# Binder design against a DNA-binding phage zinc finger domain-containing protein

Target sequence (possibly one domain of the protein): MNRDEVVDVLSVVAAATRRTVGHADVEVWQGVIGDLPKDLALQAIRDHLRHKPGVWLEPGHVYEGARAIRRDQLARETAEEREARQAALDAKAAEDRIEAITAGAFVPKFTRPDPQKARELSVRCPYCRAGVGKRCFNHATGRERGSVHPARLEVLGG

Starting minibinder: SDEDEFAAAQQALTEALSQPFYEALRRGPDNVSDDEFDRAWERFLANIEPPIRFLRKYLLGEDQ

This is the structural model for those sequences.
């Protein structure tokens, strides 16, 4: 907290506990709770006033109460926040991968060839004379074959 | 001084606006639900903001 935020917290304490505060109180409270977030300090004050009636609220109670709240938040976050943090990291990694693809080269999904099919089509078929990159043709049916002729595979060898 | 009188008036106003919250505190944790206490706390924070503005200025040393 900055000094303005410490003064805001101390003003709430003064009103809530009906005490008079001055510049010396600002220095003491800054020294004890100055490292706490304002919202966490206010929640610690609320919790103390609710659960510890009759215990005079001191800066140390706010410090320890805020630490307990933070500890409980971290404990509850063990699974859920790790999952959300991991999902955010995974989403960022996916975003970076998409950004790299967009910046480098666009390759449509449906145009990426099957590597095995590409190898089979890398030579001319000696039986049906289908050219490089063309499917073998069945002259009896007039249709392209789903598989290459055995003669084409023999040219590729093993 | 005028500042002392004004501070006393602001404290009295703050205390008057805070009576529902003080009532929740007096009843104790077993007699006030968490929701009722949260509403009293939130209303308390909203009600005291204007009255404590001068206390903040005094504590910051912006207006003596």
């Amino acid at each position: 907290m900055n000094r303005d935020e410490v003064v805001d917290v101390l003003s709430v304490v003064a009103a809530a506990t009906r005490r008079t505060v001055g510049h010396a109180d600002v220095e003491v409270w800054q020294g004890v709770i100055g490292d706490l977030p304002k919202d966490l300090a206010l929640q610690a004050i609320r919790d103390h006033l609710r659960h510890k009636p009759g215990v005079w609220l001191e800066p140390g109670h706010v410090y320890e109460g805020a630490r307990a709240i933070r500890r409980d938040q971290l404990a509850r976050e063990t699974a859920e926040e790790r999952e959300a943090r991991q999902a955010a990291l995974d989403a960022k990694a996916a975003e970076d991968r998409i950004e790299a693809i967009t910046a480098g080269a666009f390759v449509p999904k449906f145009t990426r060839p099957d590597p095995q099919k590409a190898r089979e089509l890398s030579v001319r078929c000696p039986y049906c004379r289908a050219g490089v990159g063309k499917r073998c043709f069945n002259h009896a049916t007039g249709r392209e074959r789903g598989s290459v002729h055995p003669a084409r595979l023999e040219v590729l060898g093993g | 001084s005028d500042e002392d009188e004004f501070a006393a008036a602001q404290q009295a106003l703050t205390e008057a606006l805070s009576q529902p919250f003080y009532e929740a505190l007096r009843r104790g944790p077993d007699n006030v639900s968490d929701d009722e206490f949260d509403r009293a706390w939130e209303r308390f924070l909203a009600n005291i903001e204007p009255p404590i503005r001068f206390l903040r200025k005094y504590l910051l040393g912006e207006d003596q």

Nothing here was measured experimentally: all structures and effects on binding are computational predictions.

## D34Y + F44A

With D34Y + F44A, the first candidate was expected to be a much weaker binder than the starting design. In the binder's third helix, D34 had formed a salt bridge with target R50, and F44 had rested against target A15 and A16. The changes removed a negative charge and a large hydrophobic surface together. No reliable complex emerged, and either loss could have been responsible.

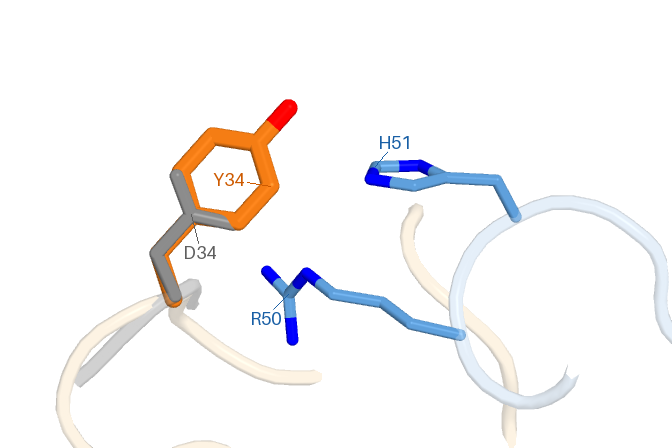
D34Y beside target R50 and H51, with the old side chain gray, the new one orange and target residues blue. Throughout, dashed lines are the polar contacts of just the one model drawn; the discussion ignores those that don't recur across predictions.

## Q11K + F37Q

Q11K + F37Q came out far behind the starting design in the prediction. Q11, in the binder's first helix, had only grazed target R18 and R19, whereas F37 in the third helix had lain against target R46 and R50. Losing that ring was a plausible cause, though lysine also brought positive charge toward arginines. The candidate could not be placed with confidence.

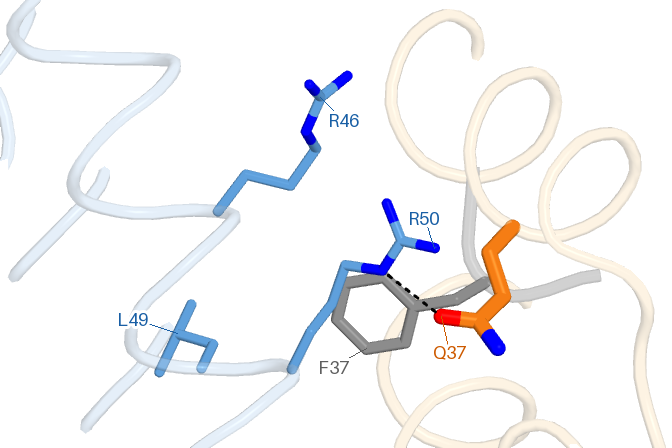
F37Q with target R46, L49 and R50.

## Y22A + F44D

The pair Y22A + F44D was predicted to destabilize the complex severely. Y22, in the binder's second helix, had hydrogen-bonded to the backbone of target A15 and touched target R18. Alanine could not reach as far, while aspartate at 44 put a charge where a ring had covered two target alanines. The binding mode became uncertain, and the two effects could not be separated.

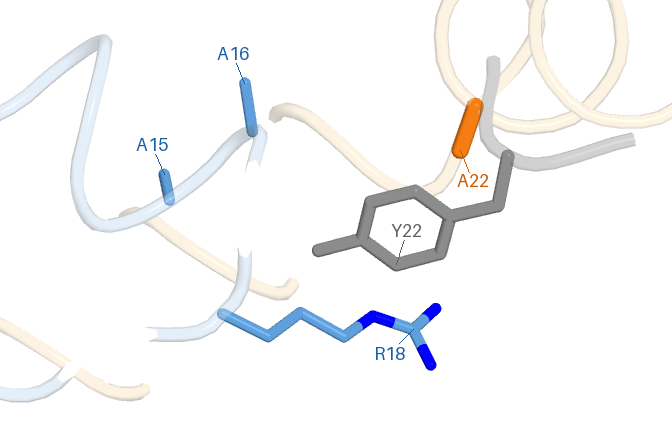
Y22A with target A15, A16 and R18.

## F37D

F37D alone was predicted to bind far worse than the starting design, with no dependable placement on the target. Aspartate might seem a natural partner for target R46 and R50, but arginine also offers a hydrocarbon stalk and a flat face for a ring to lie on. The result suggested that this broad contact mattered more at 37 than an opposite charge.

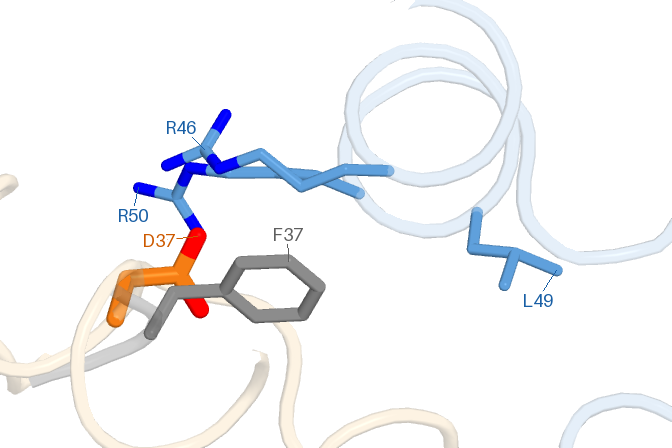
F37D overlaid on the earlier design's pose, with target R46, L49 and R50.

## E62R

The E62R candidate came out ahead in the prediction and became the current lead. Neither residue at this position in the binder's C-terminal tail held a lasting target contact, and binder I48 lost its contact with target A15. The contacts did not explain the gain, although reversing a charge on this acidic binder could have acted at longer range.

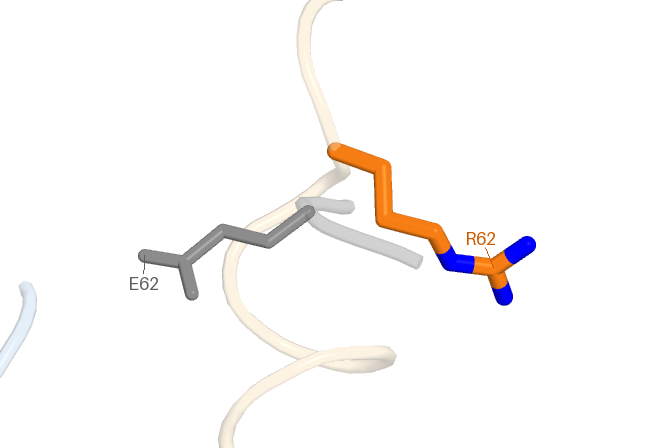
E62R, with no target residue close enough to be drawn.

## Y22F + R26E

Y22F + R26E was predicted to diminish binding relative to the current lead. Without the hydroxyl, binder residue 22 lost its hydrogen bond to the backbone of target A15, though the ring lay against target A16 and R18. Position 26, in the same helix, had no persistent contact before or after. Binder Q10 gained a hydrogen bond to the backbone of target R19, while binder F21 left target L49.

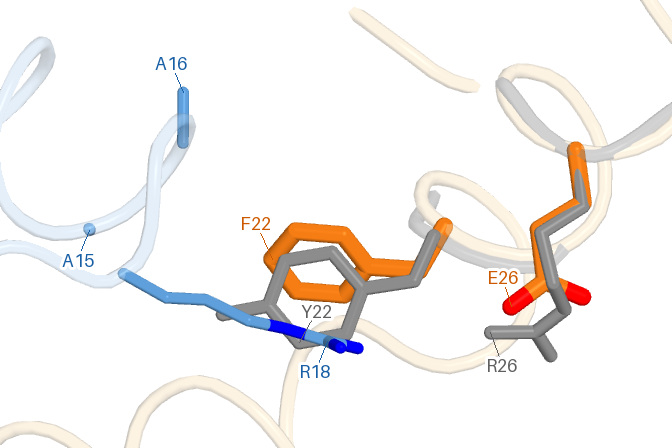
Y22F + R26E with target A15, A16 and R18.

## Y22F

On its own, Y22F was also expected to give a weaker binder than the current lead. The hydrogen bond to target A15 disappeared, and the ring touched target A16 instead of R18. Binder F21 again lost target L49, while binder I48 regained target A15. In this setting, removing the hydroxyl was enough to cause a setback without R26E.

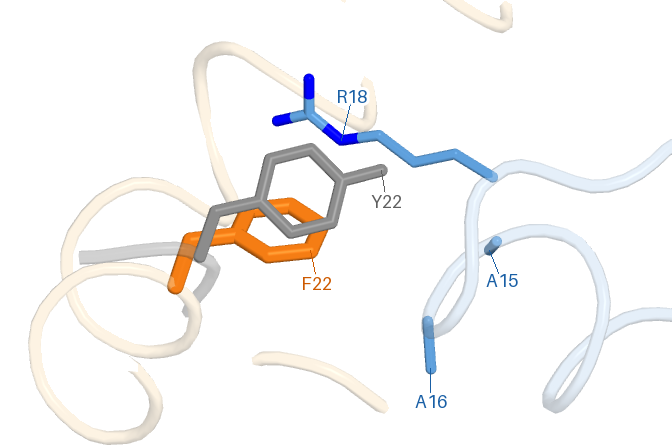
Y22F with target A15, A16 and R18.

## Q10N + D34E

Q10N + D34E was predicted to stabilize the complex, and both changes were carried forward. Binder D34 had paired only with target R50. The longer E34 formed salt bridges with both R46 and R50, plus hydrogen bonds to H51 and the R46 backbone. Position 10 in the first helix stayed out of regular contact, so glutamate's reach was the likelier explanation, though it was not tested alone.

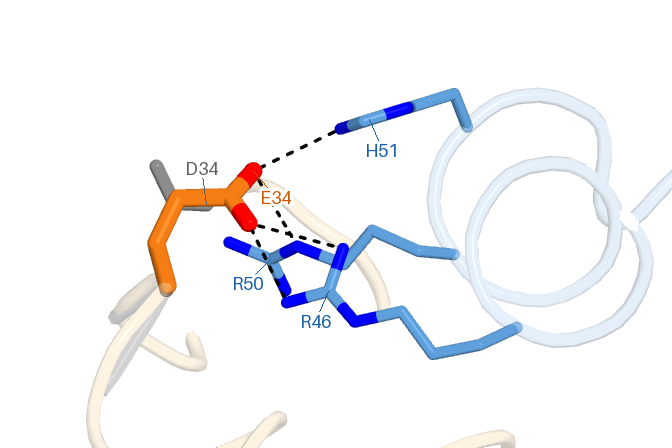
D34E with target R46, R50 and H51.

## Q11R + I52K

Predicted to bind better, the Q11R + I52K candidate took over as the current lead. Binder residue 11 only brushed target T20 in either form. In the third helix, I52 had touched target S11 and V12; K52 kept only S11 and sat near the like charge of target K38. Binder I48 regained target A15, and binder P29 lost a backbone hydrogen bond to target R50. These contacts offered no clear reason for the improvement.

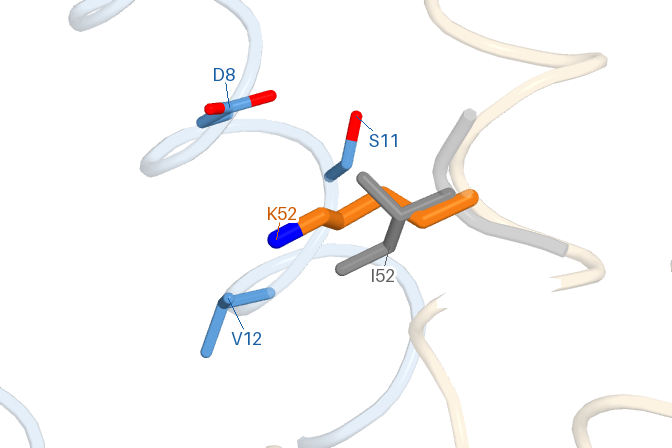
I52K with target D8, S11 and V12.

## A16L + L17P + Q19E

The combination A16L + L17P + Q19E was predicted to boost binding and became the current lead. None of these binder positions, in the loop after the first helix and the start of the second, had held a regular target contact. Now L16 hydrogen-bonded to the backbone of target R18, P17 grazed R18, and E19 stayed clear.

Binder F6 and N10 also reached target T20, although binder T14 left target A15 and binder F21 left target L49. Proline restricts the backbone, so a reshaped loop may have seated the first helix better, but no single change could be credited.

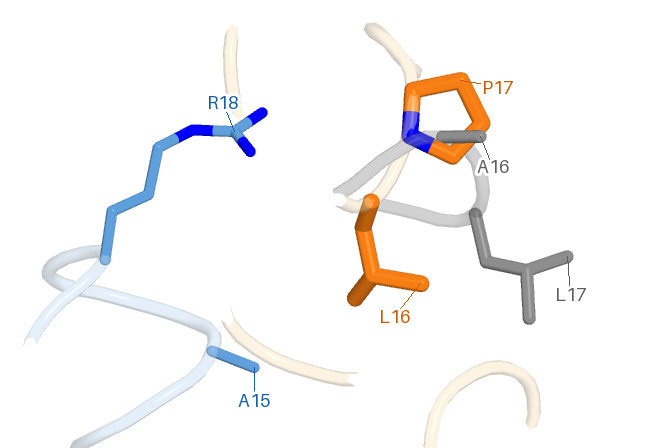
A16L + L17P with target A15 and R18.

## Y22F

Made in the current lead, Y22F came out about level in the prediction and was not adopted. The hydrogen bond to target A15 was lost as before, while the ring contacted target A16 and R18. The hydroxyl's value apparently depended on the rest of the binder, perhaps mattering less once the neighboring loop had changed.

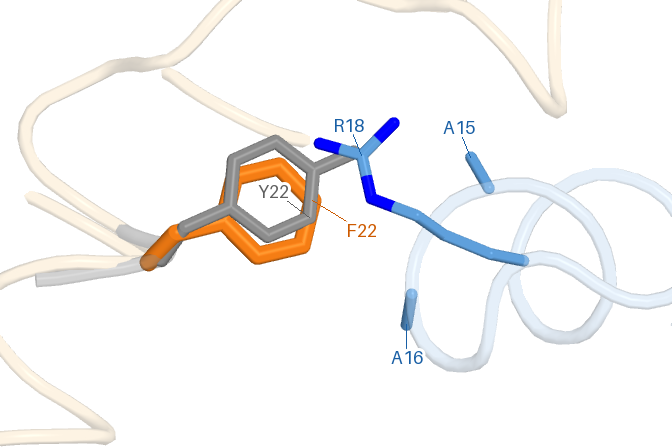
Y22F with target A15, A16 and R18.

## N10A + K52G

N10A + K52G was expected to be a far weaker binder. In the current lead, N10 touched target T20 and hydrogen-bonded to the backbone of target V21, while K52 formed a salt bridge with target D8 and lay against target S11. A10 held no contact, and G52 only skimmed S11. Glycine can also loosen a helix, so damage at either site was plausible.

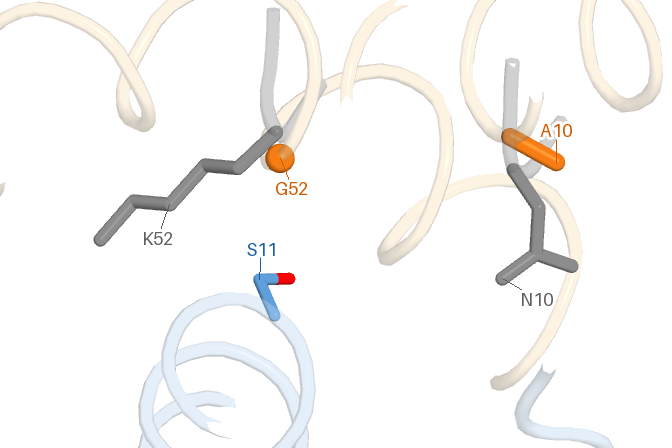
K52G + N10A near target S11, with the old binder overlaid on the new pose.

## D4E + Y22F

With D4E + Y22F, predicted binding was essentially unchanged, and the current lead was kept. Binder position 4, early in the first helix, did not engage the target with either acid. F22 again traded the hydrogen bond to target A15 for contact with A16 while keeping R18, and binder F21 lost A16. This agreed with the hydroxyl being dispensable in this background.

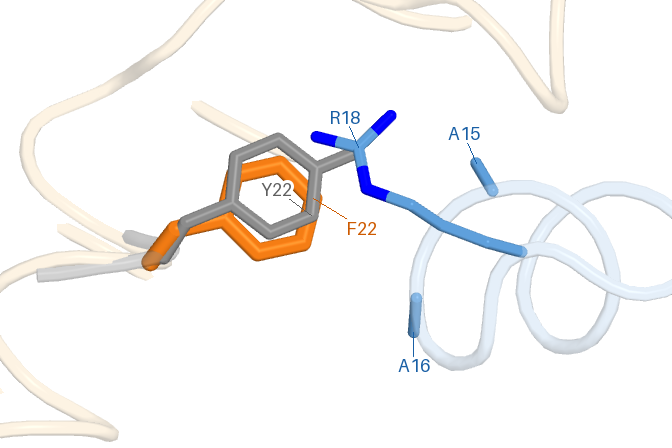
Y22F with target A15, A16 and R18.

## L59Y

L59Y fell far behind the current lead in the prediction. At the end of the binder's third helix, L59 had nestled among target V7, G22, H23 and V26. Tyrosine kept those neighbors and added hydrogen bonds to the backbone of target V21 and G22. However, three binder-to-target contacts vanished: T14 to R19, L16 to R18 and the K52 salt bridge to D8. The bulkier ring may have shifted the binder at a cost its new bonds could not repay.

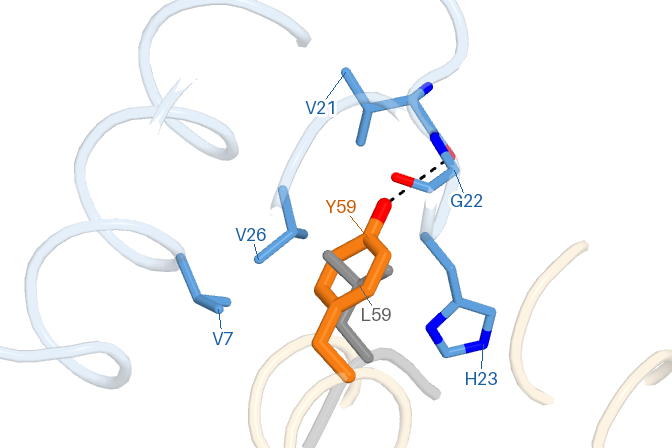
L59Y with target V7, V21, G22, H23 and V26.

## N10M + F37E + Y58Q

Together, N10M + F37E + Y58Q were predicted to diminish binding sharply. M10 touched target T20 and V21 but lacked asparagine's hydrogen bond. E37 replaced the ring's contacts with salt bridges to target R46 and R50. Q58, late in the third helix, kept a backbone hydrogen bond to target H23 but no longer lay against it. Binder F6 also lost target T20 and G22. The result echoed F37D, though any of the three changes could have contributed.

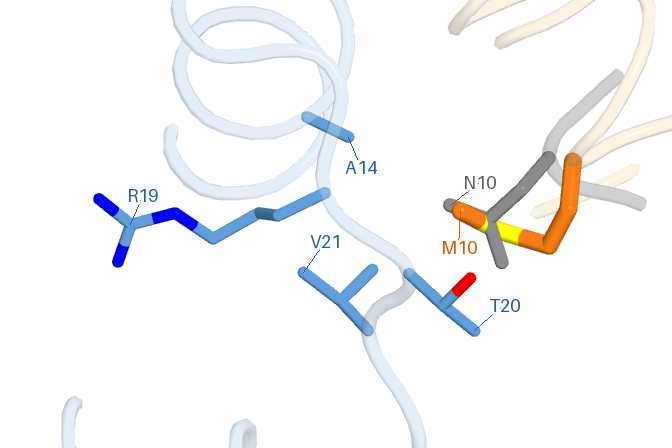
N10M with target A14, R19, T20 and V21, the old binder overlaid on the new pose.

## P29E

The P29E candidate was predicted to bind worse than the current lead. P29, in the loop between the binder's second and third helices, had rested against target R50. Glutamate found no stable partner despite its complementary charge, and binder R56 lost contact with target V7. Proline probably supplied both a contact surface and a useful restraint on the loop.

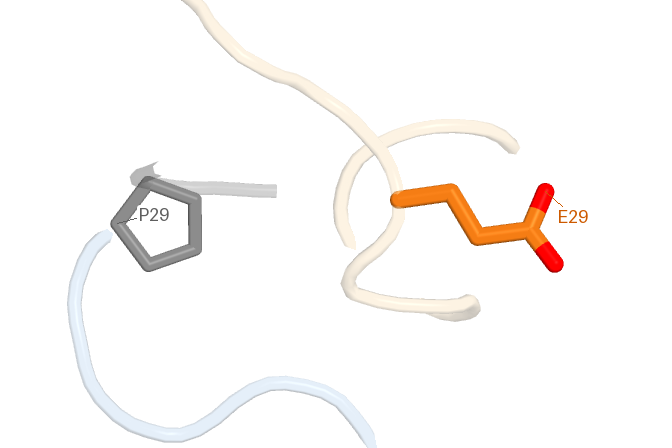
P29E, the old binder overlaid on the new pose, with no target residue close enough to be drawn.

## F6I + L25W

F6I + L25W was predicted to destabilize the complex substantially. In the binder's first helix, F6 had covered target T20, V21 and G22, whereas I6 only grazed V21 and H23. In the second helix, W25 kept leucine's contact with target L49, hydrogen-bonded to its backbone and reached target P53. Binder T14 and L16 both lost hydrogen bonds to target R18. The hold on that target loop seemed to suffer, whether from the smaller residue at 6 or the larger one at 25.

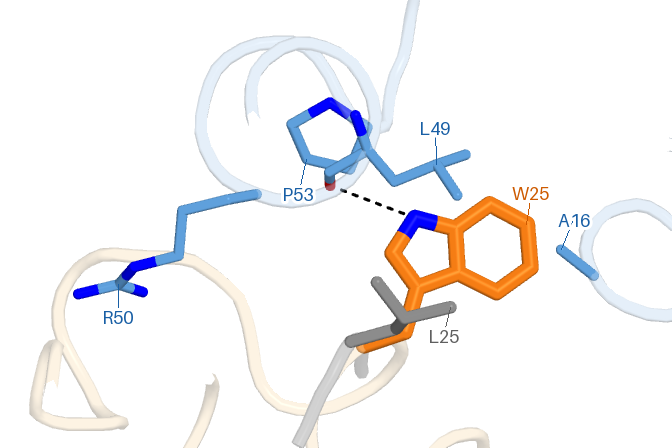
L25W with target A16, L49, R50 and P53.

## E15D + L59F

A weaker binder was expected from E15D + L59F. Binder residue 15, at the end of the first helix, only brushed target R18 with either acid. F59 kept leucine's neighbors and added target V21, but binder K52 lost its salt bridge to target D8, as it had with L59Y. This again suggested that a ring at 59 disturbed the fit, although E15D could have played a part.

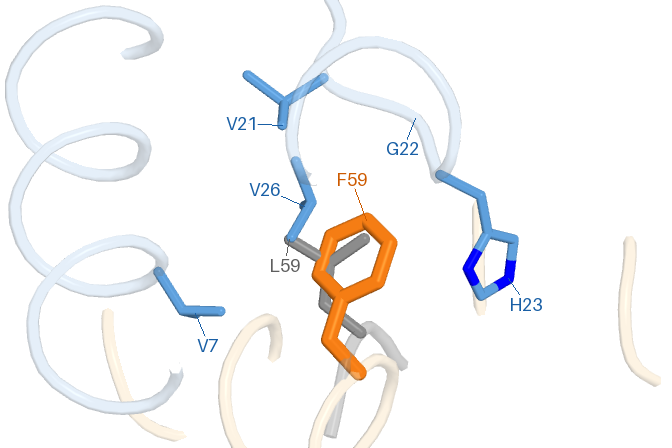
L59F with target V7, V21, G22, H23 and V26.

## E15Q + R43E

E15Q + R43E came out ahead in the prediction, and both changes were kept. Binder Q15 touched target R18 as lightly as glutamate had, and position 43 in the third helix held no lasting contact in either form. Binder I48 gained target S11 and A15, and binder L16 exchanged its hydrogen bond to target R18 for contact with A15. Binder F6 lost target G22, and binder R56 lost target V7. Any benefit appeared indirect and could not be assigned to one change.

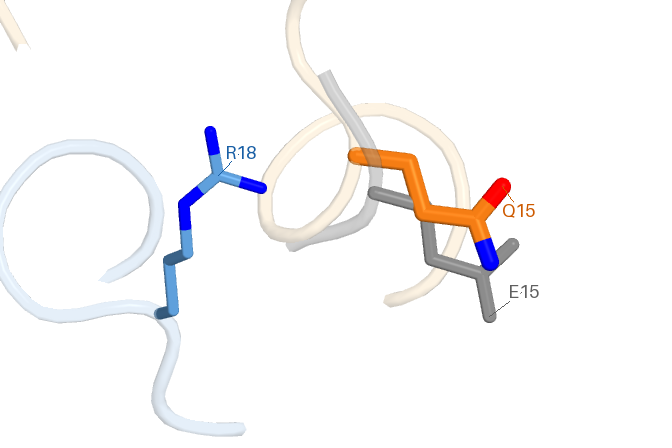
E15Q with target R18.

## The resulting design

This last candidate was the best overall, predicted to bind far better than the starting design through a confidently modelled interface. It carried Q10N, Q11R, E15Q, A16L, L17P, Q19E, D34E, R43E, I52K and E62R.

Final sequence: SDEDEFAAANRALTQLPSEPFYEALRRGPDNVSEDEFDRAWEEFLANIEPPKRFLRKYLLGRDQ

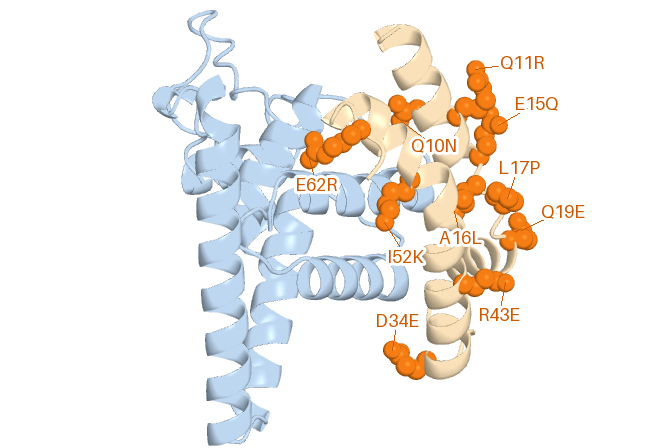
The whole final complex, with the target pale blue, the binder pale orange and side chains that differ from the start as orange spheres.

## What the target wants from a binder

The predictions favored a hydrophobic core bordered by complementary charges. Binder L13, F21, W41, F44, L45 and I48 covered the target helix from S11 to A16, though none was changed in isolation. Target R46 and R50 were best met by an aromatic ring at binder position 37, proline at 29, and acids at 34 and 38, with glutamate at 34 in the favored designs. At the other end, binder K52, R56 and R62 formed salt bridges with the target's acidic D4 and D8 patch, and leucine suited position 59 beside target V7 and V26.

Along the target loop from R18 to G22, the favored designs had F6, a hydrogen-bonding N10 and the L16 and P17 turn, all supported only by combined changes. At binder position 22, phenylalanine matched tyrosine only in the later background.

The predictions argued against replacing F37 or P29 with an acid merely because arginines were near, and against aromatic bulk at 59. Candidates that stripped the side chain at 44 or 52 also fared badly, though other changes accompanied them. New local bonds did not guarantee better predicted binding, particularly when contacts elsewhere were lost.